Designing a Nanobody Against a DUF7661 Domain-Containing Protein

The residue to notice first on this target is F43, a phenylalanine in a surface loop. A large, flat, greasy side chain in such a place gives a binder something to pack around. Its neighbors are varied: P41 and I44 in the same loop, S37, F38 and I39 in the stretch just before, and a helical segment running from E48 to S60 that mixes acids (E48, D55, E59) with aromatics (Y52, F57). R11 and Y26, on strands, complete the site.

The target is a DUF7661 domain-containing protein from Oxalobacteraceae. The binder is a nanobody, a single antibody domain that reaches its target mainly through three loops, CDR1, CDR2 and CDR3. Both chains are numbered sequentially from their first residue.

Target sequence: MPAIKFNVFGRLVQVVHTAEGWRSYYPGADGKRRPASFIIPDFIEEDELVQYLGDLFHESASPGNPEVLRLD

Starting nanobody: QVQLVESGGGVVQPGRSLRLSCAASGSIYRIVIMGWYRQAPGKQRELVASILSRSGKTNYADSVKGRFTISRDNSKNTMYLQMNSLKPEDTAVYYCYAAAPLSYSGNGVVSKDYWGQGTQVTVSS

Co-folded model of the target and the binder:
């Protein structure tokens, strides 16, 4: 399953839908991604991810990075 | 930390209504999403309804749309599931669910989900 990519208030996040639910990652500068330690409930649909990530990361919002953007 | 306590379950005849309540306590200002799951004997647990804390946006399983309503009371840290037109296939243990961040760090957000103990709903003639 391909990763879905987001810019979450300036932080890059990738998520993959698997048989066990959503898996979350932070991409690194070295081109390798690291598993994230946040939960996306398995009932969250793909088109709801922007809203959910925005709510989860809301303390990271800033004037320079005010929103969550899907990149792909 | 978050603690969830359900109430309102019981035995009712088909066509009747019940209202489930889920009282949240602890670090409740961190809750991002709440919802209700249910699990019947021998079946997998399934989402019934969810509600986002900030926007109030709701979602429902197709099997309950038009019959069940999820809501939150802004003043009481309590989530409700109003269950109308109950059917025998709604018989299950209903669990309150929440997800919330635990910490923010240089490596991002850490979060956890929380489950209530469950309340039995039985719909039988």

In the starting model, the nanobody's I33, Y37, L47, S50 and Y97 all pack on the target's F43. Its CDR3 also runs along S37 to I39 and reaches the helical segment. Every structure and every outcome below is a model's computation; nobody has tested them at the bench.

Each variant below carries one mutation and is compared with the parent, the best design up to that point. Try to answer each question before reading on.

1. What happens when a CDR3 acid becomes a large aromatic, D113→W? In the parent, D113 sits at the edge of the interface, with only slight contact to the target's I39.
Prediction: the variant is much less likely to bind, by the model, so D113 stays. No reliable placement of W113 emerges, so there are no new contacts to read. Tryptophan is far bulkier than aspartate and lacks its charge; either change may be unwelcome here.

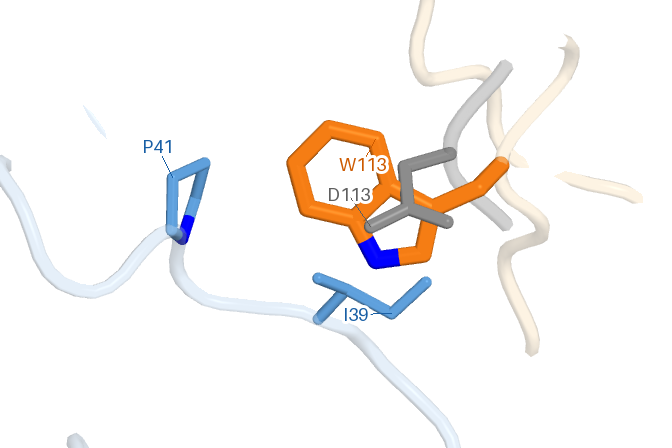
Close-up of D113→W near the target's I39 and P41, with the old side chain in gray, the new one in orange and the target's residues in blue. Throughout, dashed lines are the polar contacts of just the one model drawn; the text goes by what most predictions agree on, which may be fewer bonds.

2. Can a slightly smaller greasy residue serve in CDR1? The mutation is I33→V, at a position where the parent's isoleucine packs on F43.
Prediction: the mutation is predicted to improve binding, and V33 is carried forward into a new parent. V33 still packs on F43 and now meets Y52 as well, while the binder's D113 gains contact with I39. Valine keeps the nonpolar character that suits F43, and its smaller size may let the surfaces settle together better.

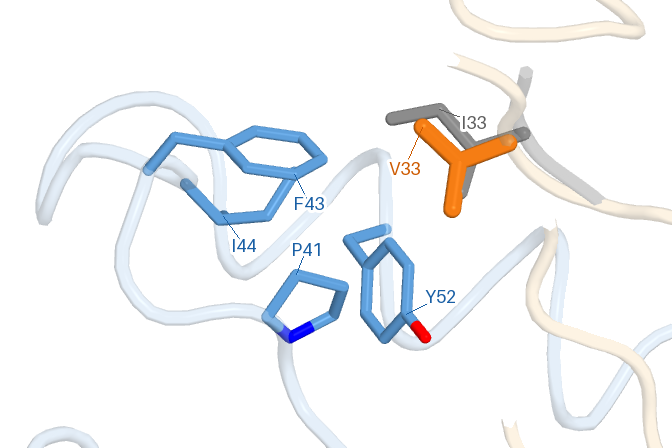
Close-up of I33→V with the target's P41, F43, I44 and Y52.

3. Should a small polar CDR3 residue beside F38 become aromatic, S111→F? In the parent, S111 pairs backbone to backbone with S37, packs on F38, and uses its side chain to hydrogen-bond to the backbone of I39.
Prediction: binding is predicted to be strongly impaired, and S111 remains. The model finds no dependable pose for this variant, so its contacts cannot be compared. One likely factor is that phenylalanine is much larger than serine and has no hydroxyl to hydrogen-bond with I39.

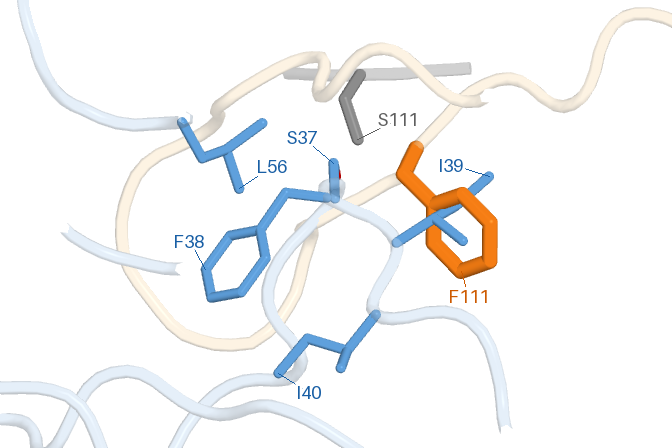
Close-up of S111→F, laid onto the earlier design's pose, with the target's S37, F38, I39, I40 and L56.

4. Would a smaller greasy residue do at the same place? S111→V replaces the same serine, with the same contacts to S37, F38 and I39.
Prediction: this variant too is much less likely to bind, by the model, and the parent is unchanged. Again the placement is too uncertain to yield contacts. Valine is only modestly larger than serine, so the missing hydroxyl is a plausible part of the problem.

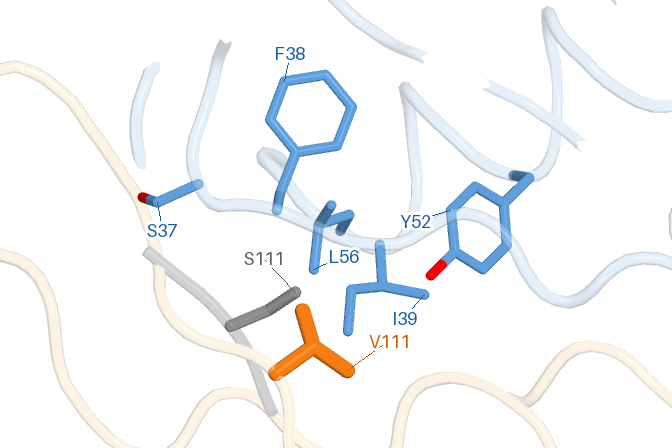
Close-up of S111→V with the target's S37, F38, I39, Y52 and L56.

5. What can a large aromatic do in CDR2? The mutation is L52→W; the parent's leucine comes only lightly near I44, Q51 and Y52.
Prediction: the variant is more likely to bind, by the model, and W52 joins V33 in the new parent. W52 packs on I44, E48, Q51 and Y52, and the binder's A99 now reaches P41, though D113 loses its contact with I39. The probable reason is size: tryptophan offers a broad surface where leucine left much of the target uncovered.

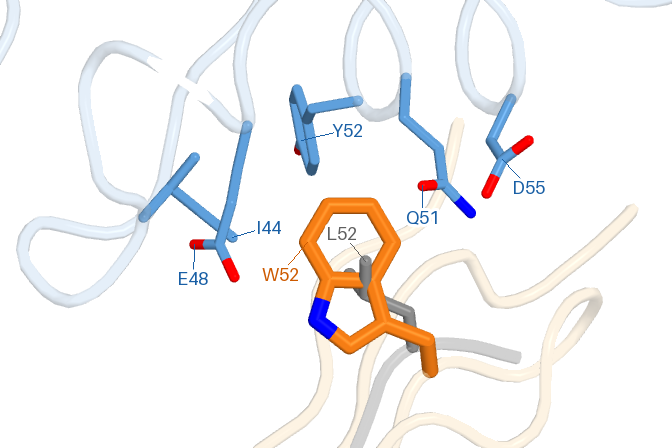
Close-up of L52→W with the target's I44, E48, Q51, Y52 and D55.

6. If position 111 needs hydrogen bonds, will a longer polar residue work? In S111→Q, the serine being replaced still pairs with S37, packs on F38 and bonds to the backbone of I39.
Prediction: the mutation is predicted to impair binding, so serine is kept. Yet Q111 retains those contacts, adds packing on I39 and gains a hydrogen bond to Y52. D113 also regains I39, while V109 loses its backbone hydrogen bond to Y26. The contact list does not clearly explain the result; glutamine's extra bulk may carry a cost.

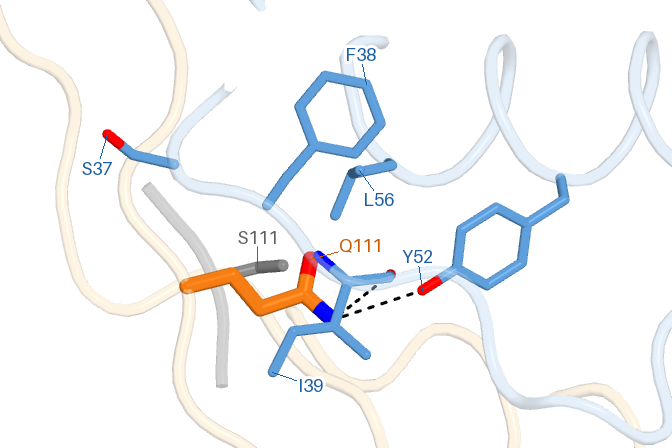
Close-up of S111→Q with the target's S37, F38, I39, Y52 and L56.

7. Does the CDR3 tyrosine at 104 need its hydroxyl? Y104→F removes it. The parent's side chain hydrogen-bonds to the backbone of L56 and packs on F57 and E59.
Prediction: essentially no change, and the parent stands. F104 keeps only its packing on E59. Phenylalanine cannot make the tyrosine's hydrogen bond, but the model seems to give that loss little weight.

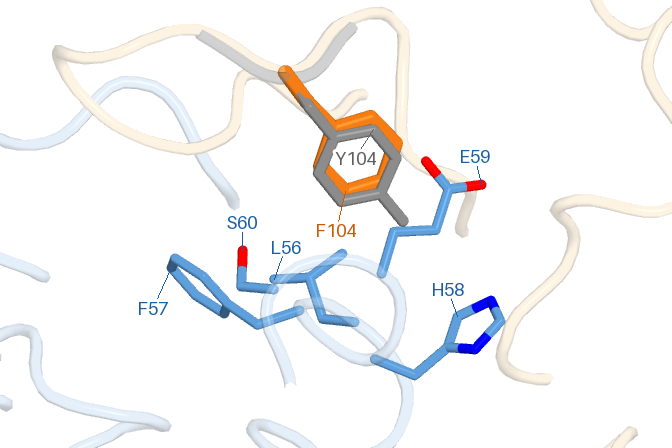
Close-up of Y104→F with the target's L56, F57, H58, E59 and S60.

8. Could a long charged side chain add contact where there is none to speak of? G108→R alters a CDR3 glycine that only skirts R11, Y26 and F57.
Prediction: the model sees no real difference, so G108 stays. R108 does pack on R11 and Y26, and N107 also packs on R11, but G106 loses its backbone hydrogen bond to R11. Setting one positive charge near another is unfavorable, which may offset the added contact.

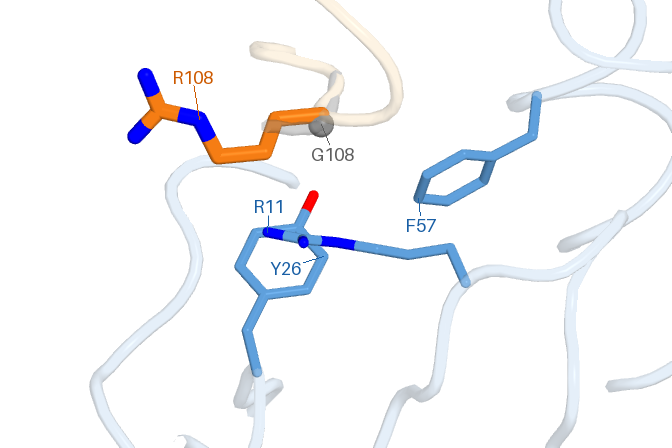
Close-up of G108→R with the target's R11, Y26 and F57.

9. Would more grease against F43 help? S50→I changes a CDR2 serine that packs on that phenylalanine.
Prediction: binding is expected to be about the same, and the mutation is not adopted. I50 packs on F43 just as S50 does. With several other binder residues already around this ring, a larger nonpolar side chain may have little left to add.

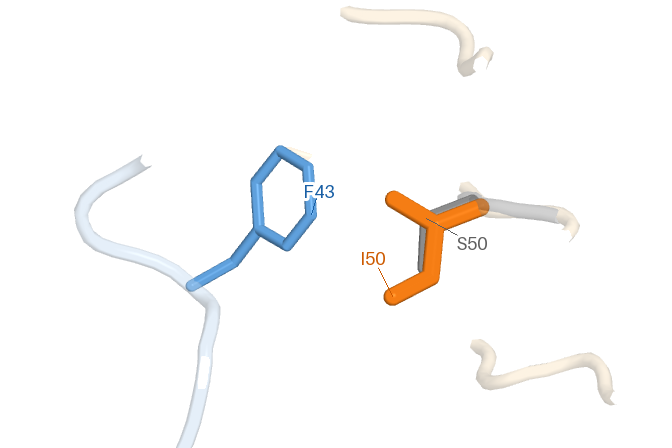
Close-up of S50→I with the target's F43.

10. What if the hydroxyl is removed from a CDR1 tyrosine that has no steady contact with the target? The mutation is Y29→F.
Prediction: the variant comes out level with the parent, which is retained. F29 makes no steady contact either. Next to it, the binder's R30 gains a salt bridge with the target's E59, a sensible pairing of opposite charges, but one that brings no predicted benefit here.

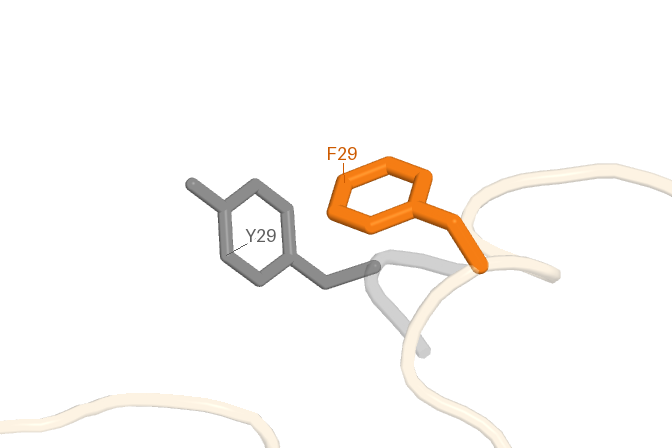
Close-up of Y29→F, with the old binder laid onto the new pose and no target residue close enough to be drawn.

11. Is the CDR3 proline at 101 replaceable by a small polar residue? P101→T affects a side chain that packs on L56.
Prediction: neither better nor worse to any meaningful degree, so proline remains. T101 hardly meets L56, as might be expected of a more polar residue beside leucine. R30 gains hydrogen bonds to the backbone of D55 and L56 and a salt bridge with E59, but Y104 loses its bond to L56 and V110 its packing on S37. Gains and losses may roughly cancel.

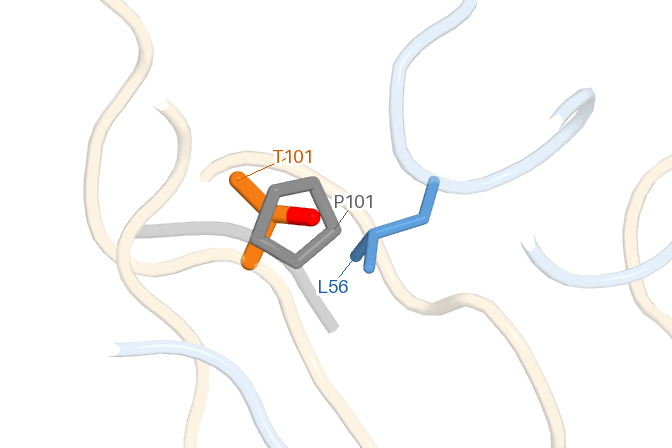
Close-up of P101→T with the target's L56.

12. Can a greasy residue improve the CDR3 tip near R11? S105→I replaces a serine that makes only slight contact with that arginine.
Prediction: no appreciable shift in binding, and S105 is kept. I105 is equally marginal to R11. N107 now packs on R11, while G106 gives up its backbone hydrogen bond to it. A nonpolar side chain has little to offer a charged arginine.

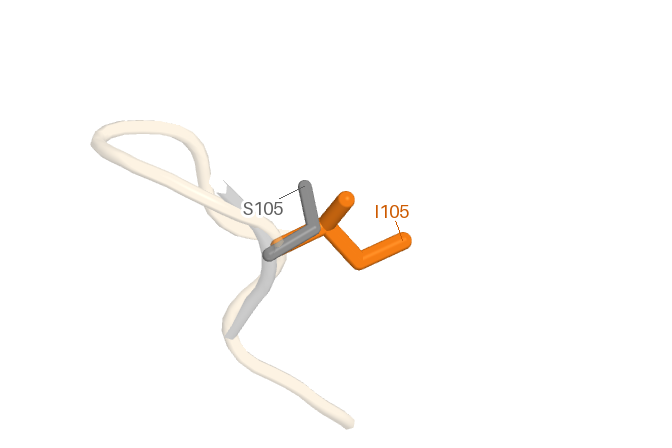
Close-up of S105→I, with no target residue close enough to be drawn.

13. What if position 101 becomes greasy instead of polar? P101→I starts from the same proline, packed on L56.
Prediction: this variant is more likely to bind, by the model, and I101 enters the parent alongside V33 and W52. I101 keeps the packing on L56. R30 gains the same bonds to D55, L56 and E59 seen with threonine, so those alone do not account for the difference. V32 loses D55 and L56, and R54 loses its salt bridge with D55. Isoleucine's nonpolar match to L56 is the likelier advantage.

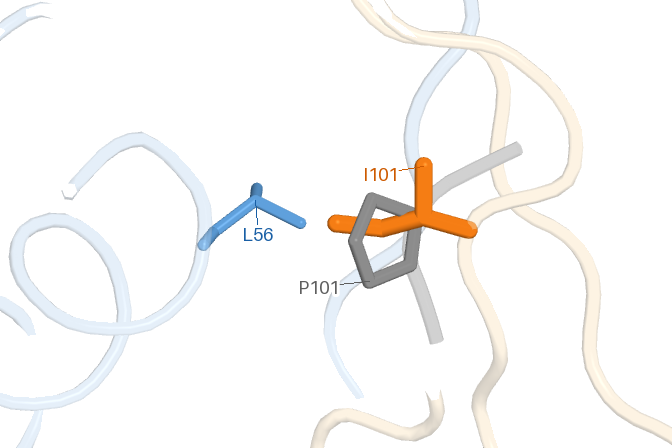
Close-up of P101→I with the target's L56.

14. How much rests on the CDR3 tyrosine at 97? Y97→G strips away a side chain that packs on P41 and F43.
Prediction: binding is predicted to suffer badly, and Y97 stays. G97 has no steady contact with the target. L47 and S50 also lose F43, and K57 loses its salt bridge with E48; new contacts from V32 to L56 and from V109 to F38 do not make up for this. The simplest reading is that glycine has no side chain to cover the exposed ring.

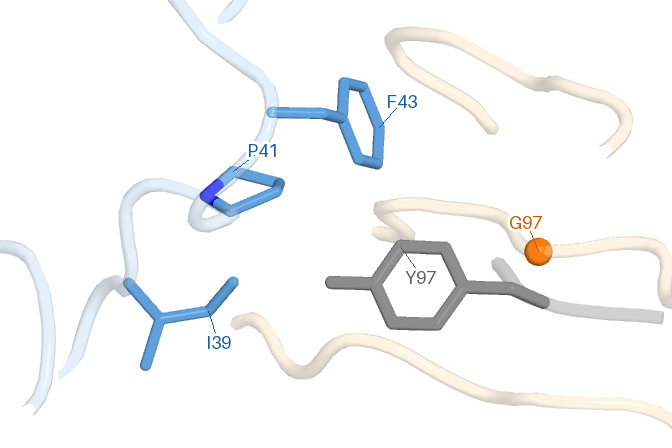
Close-up of Y97→G with the target's I39, P41 and F43.

15. Does S111→F fare differently now that the parent carries V33, W52 and I101? The serine still pairs with S37, packs on F38 and bonds to the backbone of I39.
Prediction: the variant is less likely to bind, by the model, and serine is retained. This time a pose can be read: F111 packs on F38, I39 and L56, but both the pairing with S37 and the hydrogen bond to I39 are gone. Y104 loses a bond to S60, A99 its contact with P41, and V109 its contact with L56. Greasy packing apparently does not repay the lost polar contacts.

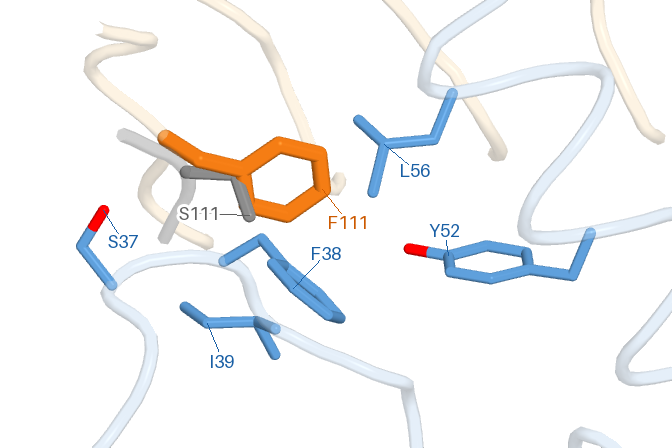
Close-up of S111→F in the later parent, with the target's S37, F38, I39, Y52 and L56.

16. Does the CDR2 arginine at 54 need its charge? R54→L replaces a side chain that packs on D55 and H58 and hydrogen-bonds to H58.
Prediction: the two are practically equal, so the parent keeps R54. L54 still packs on D55 and H58 but cannot make the hydrogen bond. Retained packing may be enough to hold the prediction steady.

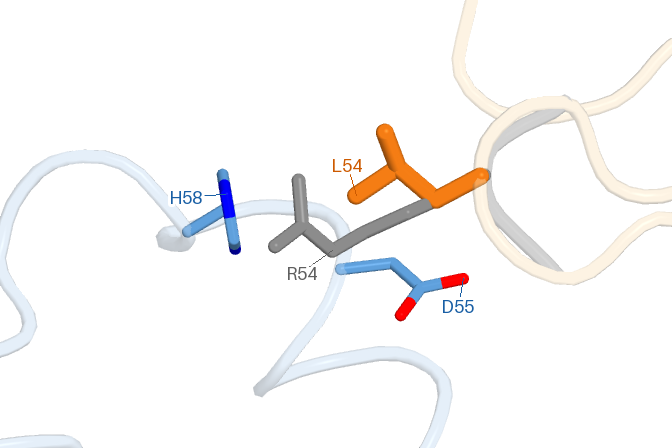
Close-up of R54→L with the target's D55 and H58.

The best design overall is therefore the parent from question 13, which differs from the start by I33→V, L52→W and P101→I. It is much more likely to bind than the starting nanobody, by the model.

Final nanobody: QVQLVESGGGVVQPGRSLRLSCAASGSIYRIVVMGWYRQAPGKQRELVASIWSRSGKTNYADSVKGRFTISRDNSKNTMYLQMNSLKPEDTAVYYCYAAAILSYSGNGVVSKDYWGQGTQVTVSS

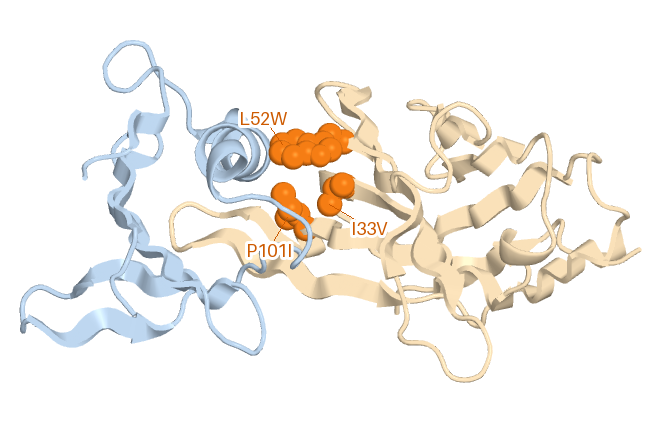
The whole final complex, with the target in pale blue, the binder in pale orange and the side chains that differ from the start shown as orange spheres.

What does this target want from a binder? The predictions favor a greasy, partly aromatic surface around F43. Y97 is its clearest requirement, since glycine there is costly; a compact nonpolar residue suits position 33, where valine outranks isoleucine. Position 50 tolerates either serine or isoleucine. Across the helical segment, a broad aromatic at 52 is favored for covering I44, E48, Q51 and Y52, and a nonpolar isoleucine at 101 for meeting L56, where proline and threonine rank lower.

Position 111 calls for something small that can hydrogen-bond. Serine outranks phenylalanine, valine and glutamine, so neither grease nor polarity alone is enough. Avoid tryptophan at 113 too, though the reason there is unclear.

Elsewhere the model is tolerant: the changes tried at 29, 54, 104, 105 and 108 make little difference. New contacts are not a reliable guide by themselves, as arginine at 108 and glutamine at 111 both show. A sound plan, on these predictions, is to keep Y97 and S111, fill uncovered greasy surface, and match each side chain to its neighbors in size and polarity.